Biochemist: The target is an anti-sigma factor antagonist from Actinomycetes: MSPLNIVTQNTSTGPVLQIVGDLDYFTAPELRESASELTLRTGQLLVMDLAGLEFCDSSGINALLGVRSVARAHSADTALAAVPANLLRILRIAGLDHVFTFLPHA

The starting nanobody is: QVQLVESGGGLVQAGGSLRLSCAASGFTFSKHDMYWYRQAPGKEREWVAAILVIANFSEYADSVKGRFTISRDNAKNTVYLQMNSLKPEDTAVYYCYVKLGGKYWGQGTQVTVSA

Folding the sequences together gives this model.
Amino acid sequence: MSPLNIVTQNTSTGPVLQIVGDLDYFTAPELRESASELTLRTGQLLVMDLAGLEFCDSSGINALLGVRSVARAHSADTALAAVPANLLRILRIAGLDHVFTFLPHA
Amino acid sequence: QVQLVESGGGLVQAGGSLRLSCAASGFTFSKHDMYWYRQAPGKEREWVAAILVIANFSEYADSVKGRFTISRDNAKNTVYLQMNSLKPEDTAVYYCYVKLGGKYWGQGTQVTVSA
């Protein structure tokens, strides 16, 4: 089983975090740490690219919300890209589809 | 060490009810989503129900919606599956499951539903 792998890419509109593998209670701190190390500026868009996400539970969703909090503290926006269908369904049932902006691709 | 112990299985007639329990230990139970799976003879193990900590909601496979209810008691470190209106096709070994980096299964409990 592969752990979590996070690749940071910088774009003209802001950073992209490519999140690959399992996002769970034990790996969530790695995502929070990666987000805390970003240089974010007012008005940027922080994209969390979920195309490679293999597993995400409640701890994983809380970590995504934590990244959003980091971005908001710097007056930056967030988006979730390429959200797996099962995760999107969970986010909608939990009422979190109004919290995130969704993109088809990073 | 992570341990999941299912109980409450048995033989029941179609239309009957059973309540399964899964006692959990070795991790902080209240912080983790819990799942029920089942495996019928000659079939792949299939997901049945989940109870997620985020937004405190439950989700079910289409084949059991409206008949099964998952619940948890964090004080007792126990997750339950209330199974109502049981059908012969519900016959299976039922497994409790948690993901904690690794995948952890209980030993399973047999549910047999007779026509």
């Amino acid at each position: 089983m592969s752990p979590l792998n996070i690749v940071t890419q910088n774009t003209s509109t802001g950073p992209v975090l490519q999140i690959v593998g399992d996002l769970d209670y034990f790996t969530a701190p790695e995502l929070r740490e990666s987000a805390s190390e970003l240089t974010l500026r007012t008005g940027q868009l922080l994209v969390m690219d979920l195309a490679g996400l293999e597993f995400c539970d409640s701890s994983g969703i809380n970590a995504l919300l934590g990244v959003r909090s980091v971005a908001r503290a710097h007056s930056a926006d967030t988006a979730l890209a390429a959200v797996p269908a099962n995760l999107l369904r969970i986010l909608r049932i939990a009422g979190l589809d109004h919290v995130f902006t969704f993109l088809p691709h990073a | 060490q992570v341990q999941l112990v299912e109980s409450g299985g048995g033989l029941v007639q179609a239309g009957g009810s059973l309540r399964l329990s899964c006692a959990a230990s070795g991790f902080t139970f209240s912080k983790h989503d819990m799942y029920w799976y089942r495996q019928a003879p000659g079939k792949e193990r299939e997901w049945v129900a989940a109870i997620l900590v985020i937004a405190n909601f439950s989700e079910y496979a289409d084949s059991v919606k409206g008949r099964f209810t998952i619940s948890r008691d964090n004080a007792k470190n126990t997750v339950y599956l209330q199974m109502n209106s049981l059908k012969p096709e519900d016959t299976a070994v039922y497994y409790c499951y948690v993901k904690l980096g690794g995948k952890y299964w209980g030993q399973g409990t047999q549910v047999t539903v007779s026509a």

Structural biologist: Every structure and binding effect we discuss is computed, not measured.

Biochemist: Numbering sequentially along each chain, is V53L+E59D predicted to bind more weakly than the starting design, or more strongly?

Structural biologist: More strongly, the predictions say. In CDR2, L53 keeps the backbone hydrogen bond to target S58, and the shorter D59 keeps the salt bridge with target R89. In CDR3, K99 now also packs against target D22. Neither replacement can be credited alone, and both carry forward.

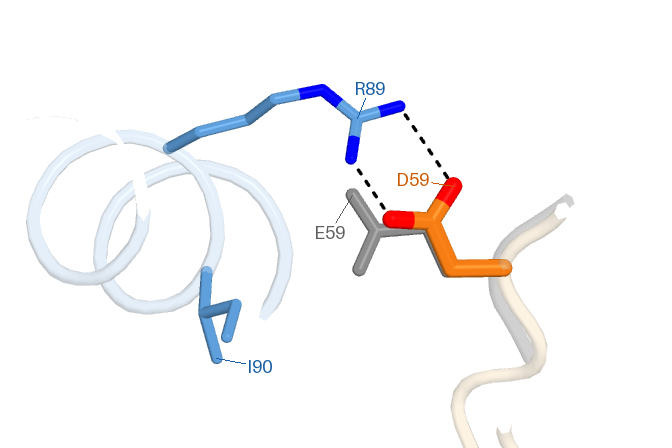
E59D beside target R89 and I90, with the old side chain gray, the new one orange and target residues blue. These views use one predicted model apiece and draw its polar contacts as dashes; the text follows the consensus of the predictions, so the two can differ.

Biochemist: Rate H32T+G101N: helps, hurts or neutral?

Structural biologist: It hurts predicted binding badly. In the best design so far, H32 in CDR1 rests against target Y25, and G101 in CDR3 grazes target D24 and F26. The mutant has no reliable binding pose, so I can't describe new contacts.

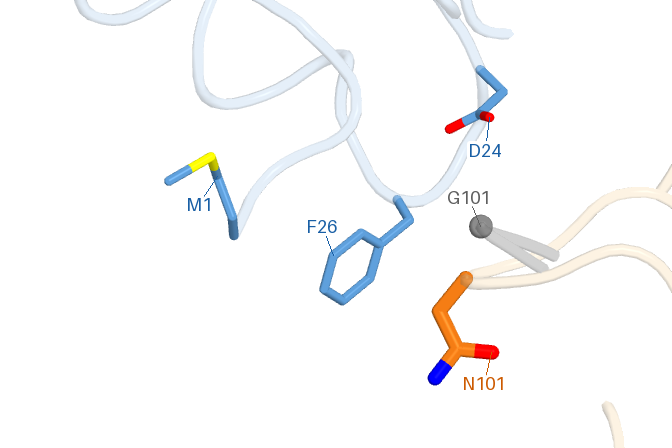
G101N with target M1, D24 and F26.

Biochemist: I'm tempted to drop K31R+I54R+F57L+L100S. Would I miss a better predicted binder?

Structural biologist: No, predicted binding falls sharply, with no convincing pose. Binder K31, F57 and L100 normally contact target Y25, I93 and F26, respectively, while I54 nestles against target S58, I61 and L96. Arginine may suit that largely nonpolar spot poorly, but four replacements obscure the cause.

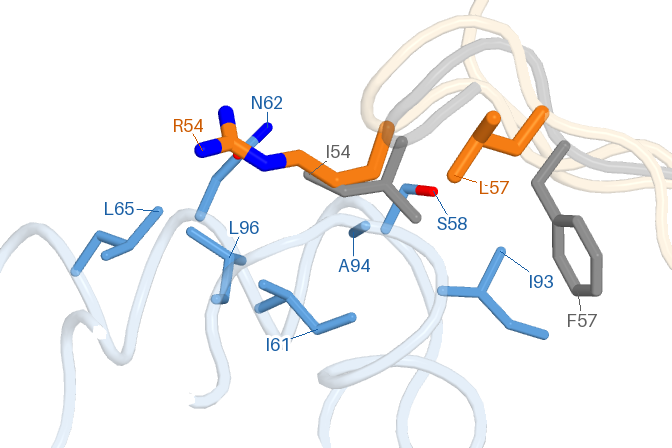
I54R and F57L with target S58, I61, I93 and L96.

Biochemist: Is K99N+L100P expected to bind more weakly or more strongly than the best design so far?

Structural biologist: Far more weakly in the model, and its placement is uncertain. Binder K99 forms salt bridges with target D22 and D24 and lies against target F55. Asparagine lacks that charge and reach, and proline at 100 could distort CDR3 where it meets target F26. Either might be responsible.

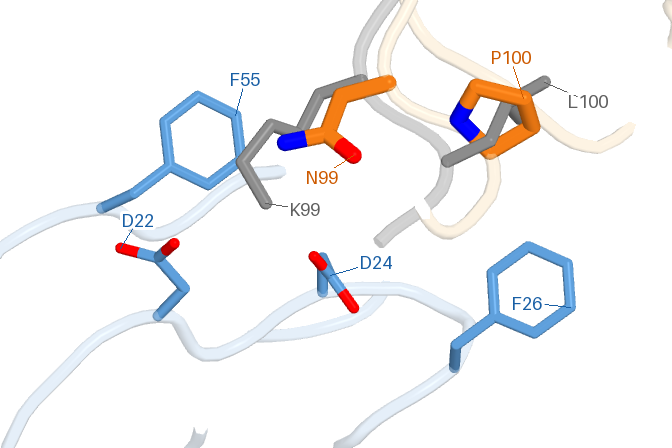
K99N+L100P laid onto the earlier pose, with target D22, D24, F26 and F55.

Biochemist: Does I54L help, hurt or change nothing?

Structural biologist: It hurts, by prediction. Leucine keeps the backbone hydrogen bond to target S58 and the packing against S58 and I61, but trades target L96 for A94. The two side chains are the same size, so isoleucine's branching probably fits better.

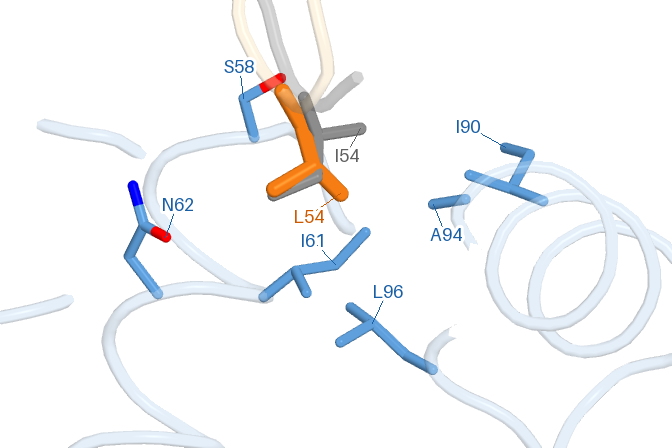
I54L with target S58, I61, A94 and L96.

Biochemist: Would skipping D33L+F57Y cost me a better predicted binder?

Structural biologist: No, it is predicted to be much worse, without a dependable pose. Binder D33 in CDR1 sits near the like charge of target D57, but hydrogen-bonds to target S58, including its backbone. Leucine's side chain can't make those bonds, which may outweigh any relief from repulsion. F57Y also adds a hydroxyl to the ring contacting target I93, so the blame is unresolved.

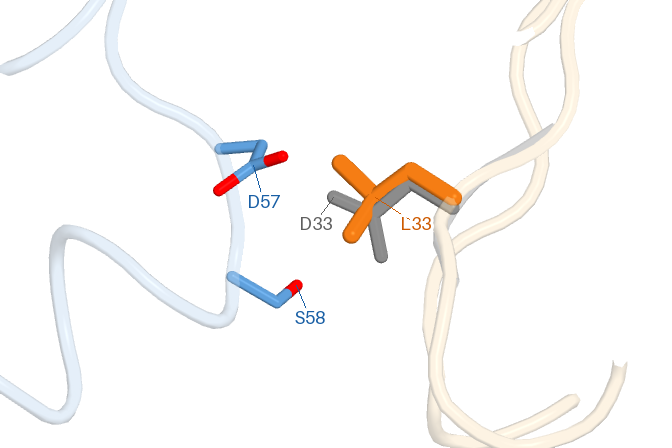
D33L laid onto the earlier pose, with target D57 and S58.

Biochemist: Is computed binding weaker or stronger with L52M+A55G?

Structural biologist: It is predicted to be stronger. In CDR2, the flexible M52 keeps leucine's contact with target I90 and also reaches target D57. G55 only brushes target A94, where alanine sat snugly, and binder F57 now packs there. The loop may settle better, though I can't separate the replacements. Both join the best design so far.

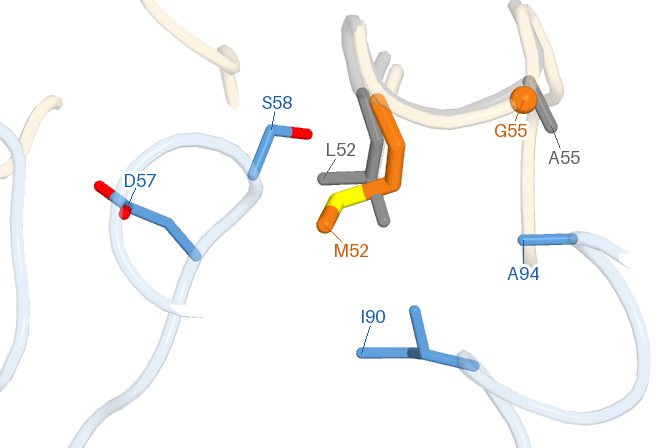
L52M+A55G with target D57, S58, I90 and A94.

Biochemist: How would you rate D33S+F57P+D59S+G101V?

Structural biologist: Very harmful in the predictions, with no trustworthy pose. It puts several contacts at risk together: binder D33's hydrogen bonds to target S58, F57's packing on target I90, I93 and A94, D59's salt bridge with target R89, and G101's backbone bond to target D24.

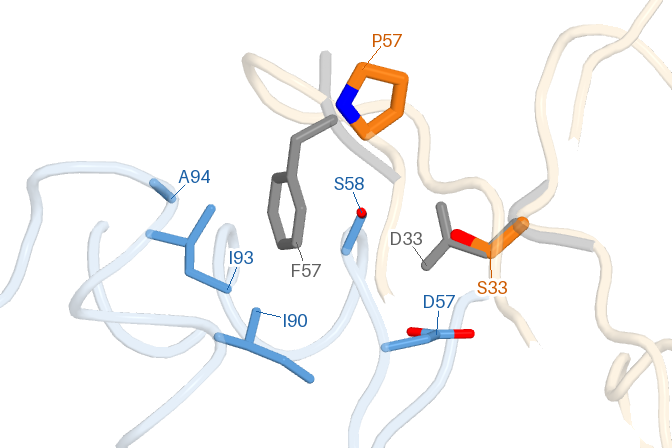
D33S and F57P laid onto the earlier pose, with target S58, I90, I93 and A94.

Biochemist: If I drop K31E, do I miss an improvement?

Structural biologist: No, predicted binding is about the same. Lysine at this CDR1 position only skims target Y25 here, while glutamate hydrogen-bonds to it. An exposed bond may gain little over bonding to water. K31 stays.

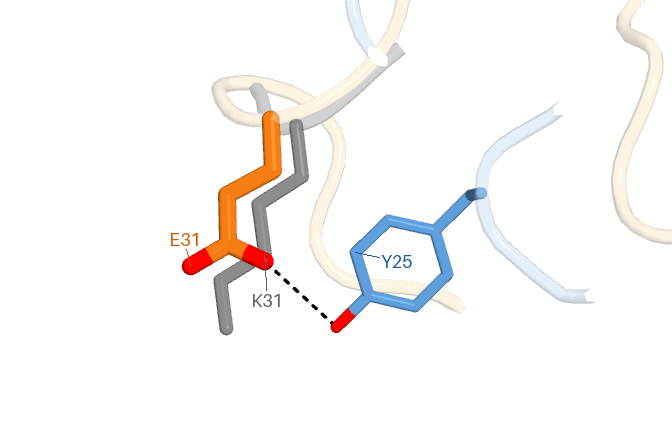
K31E with target Y25.

Biochemist: Would H32V weaken predicted binding or strengthen it?

Structural biologist: It is expected to strengthen it, and V32 carries forward. Both residues pack against target Y25, so the contacts don't explain the gain. A compact nonpolar side chain may simply sit better against that ring.

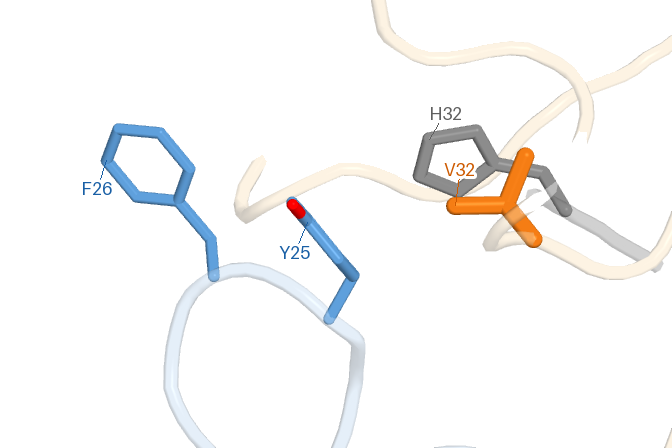
H32V with target Y25 and F26.

Biochemist: Rate G101N alone: helps, hurts or neutral?

Structural biologist: It hurts predicted binding severely. Asparagine reaches target F26, but the backbone hydrogen bond to target D24 disappears, as does binder K99's packing against D24. Glycine's small size and flexibility probably let CDR3 approach closely. That could also account for the H32T+G101N result.

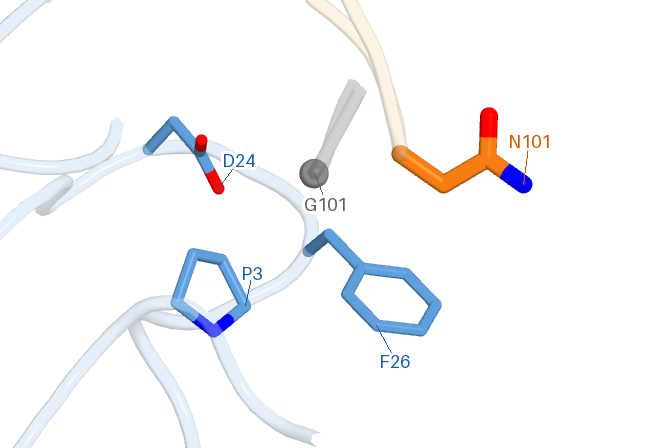
G101N with target P3, D24 and F26.

Biochemist: Would I lose a better predicted binder by omitting K31S+L53S+K99I+G101N?

Structural biologist: No, computed binding is far poorer and the pose is unresolved. G101N is damaging by itself, and isoleucine can't form binder K99's salt bridges with target D22 and D24. That masks any effect of the serines, where K31 meets target Y25 and L53's backbone bonds to target S58.

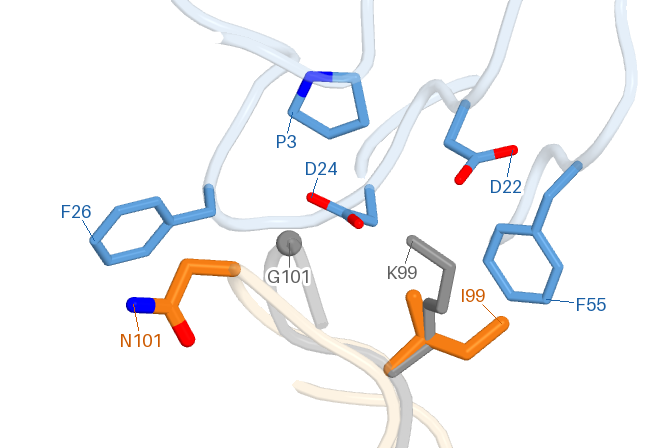
K99I and G101N laid onto the earlier pose, with target D22, D24, F26 and F55.

Biochemist: Which way does F57Y+D59T move modelled binding?

Structural biologist: It is expected to be weaker. Tyrosine keeps phenylalanine's contacts with target I90 and I93, but T59 gives up the salt bridge with target R89 and finds no steady partner. Binder K65, in the framework, is no longer near R89's like charge. Losing the bridge with nothing in exchange may be the cost, though the tyrosine could contribute.

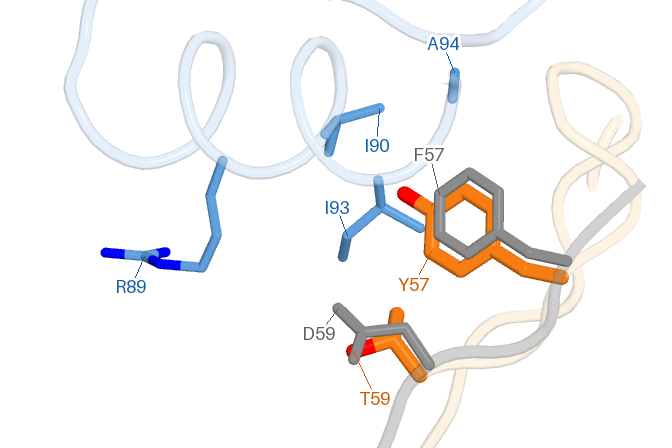
F57Y+D59T with target R89, I90, I93 and A94.

Biochemist: What's your rating for T28V+K31D+F57L+D59L?

Structural biologist: It helps, according to the predictions, and all four carry forward. In CDR1, V28 lightly touches target Y25, where threonine had no steady contact, and D31 adds a hydrogen bond to Y25 while keeping the packing. In CDR2, L57 covers target I93 and A94, whereas phenylalanine covered I90 and I93. L59 takes over I90 in place of the R89 salt bridge. So that bridge is dispensable here, perhaps because two leucines suit this nonpolar helix surface, but no single replacement earns the credit.

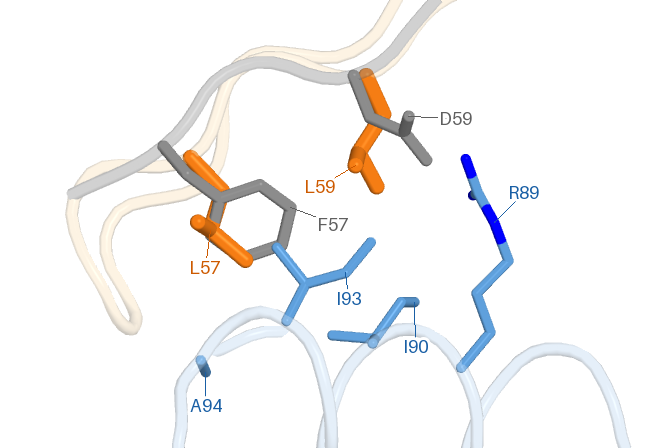
F57L and D59L with target R89, I90, I93 and A94.

Biochemist: Suppose I leave out V28E. Am I missing a better predicted binder?

Structural biologist: No, it should bind about equally in the model. Both side chains only graze target Y25, suggesting a tolerant position at the rim. V28 stays.

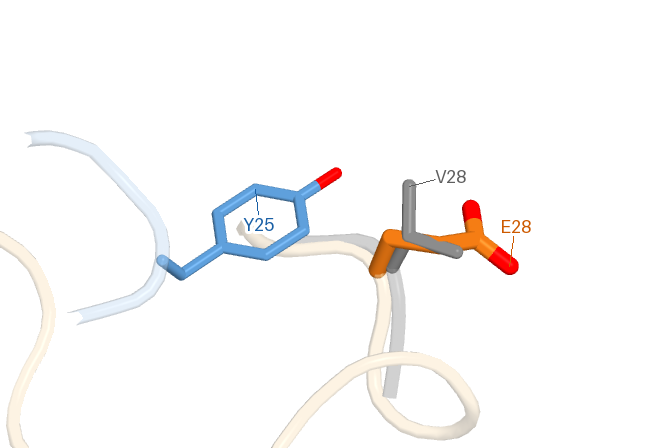
V28E with target Y25.

Biochemist: Is D31Y+Y35W+L53Y+L57V expected to be weaker or stronger?

Structural biologist: Much weaker, by prediction. There are gains: binder W35 packs on target F55, which tyrosine only skimmed, and Y53 adds packing on target S58 and a hydrogen bond to target N62. V57 keeps target I93 and A94. But Y31 leaves target Y25 and just brushes target S59. Binder V32 loses Y25 too, and target D24 loses both K99's packing and G101's backbone bond. The added bulk may shift the nanobody away from those target loop residues.

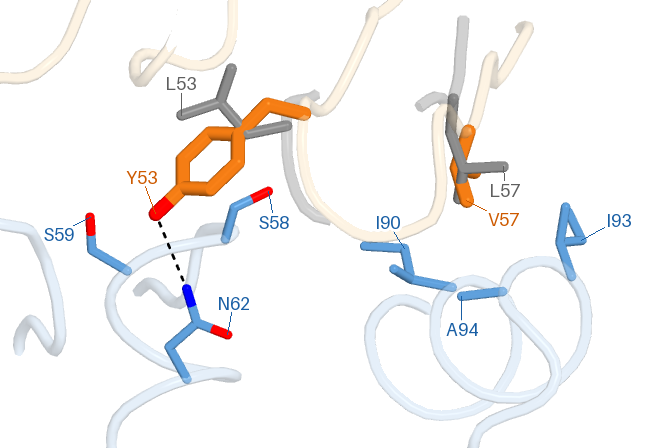
L57V and L53Y with target S58, N62, I93 and A94.

Biochemist: And I54W: helps, hurts or neutral?

Structural biologist: It hurts predicted binding greatly. Tryptophan retains isoleucine's contacts with target S58, I61 and L96, including the backbone bond, and adds target N62 and L65. More contact needn't mean a better fit, and the large ring may crowd the site. Together with I54L, this suggests that shape matters here.

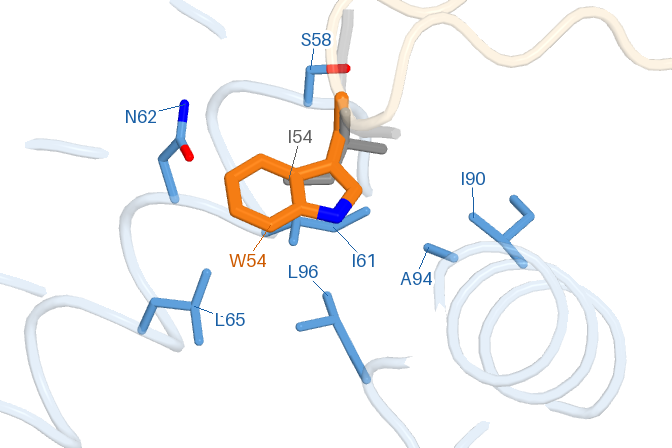
I54W with target S58, I61, N62, L65 and L96.

Biochemist: Which design is best overall?

Structural biologist: The one carrying T28V+K31D+H32V+L52M+V53L+A55G+F57L+E59L relative to the start. It has a confidently modelled interface and far better predicted binding: QVQLVESGGGLVQAGGSLRLSCAASGFVFSDVDMYWYRQAPGKEREWVAAIMLIGNLSLYADSVKGRFTISRDNAKNTVYLQMNSLKPEDTAVYYCYVKLGGKYWGQGTQVTVSA

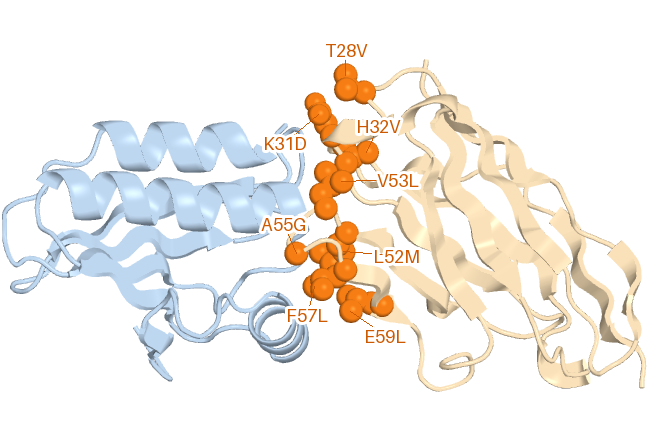
The final complex, with the target pale blue, the binder pale orange and side chains that differ from the start as orange spheres.

Biochemist: What does this target want from a binder?

Structural biologist: At target S58, the predictions favor hydrogen bonds from binder D33 and the backbone of 53 and 54, with isoleucine at 54 fitting against target I61 and L96. For target I90, I93 and A94, they favor nonpolar side chains such as M52, L57 and L59, although those only arrive in combinations.

On the target's loops, they favor binder K99's positive charge between D22 and D24, and glycine at 101 for the backbone bond to D24. Target Y25 suits a compact nonpolar V32, flanked by binder D31 and L100, while binder position 28 looks tolerant.

They disfavor leucine or tryptophan at 54, asparagine at 101, and added bulk that costs the Y25 and D24 contacts. Replacing D33 or K99 also looks risky, though neither is changed on its own.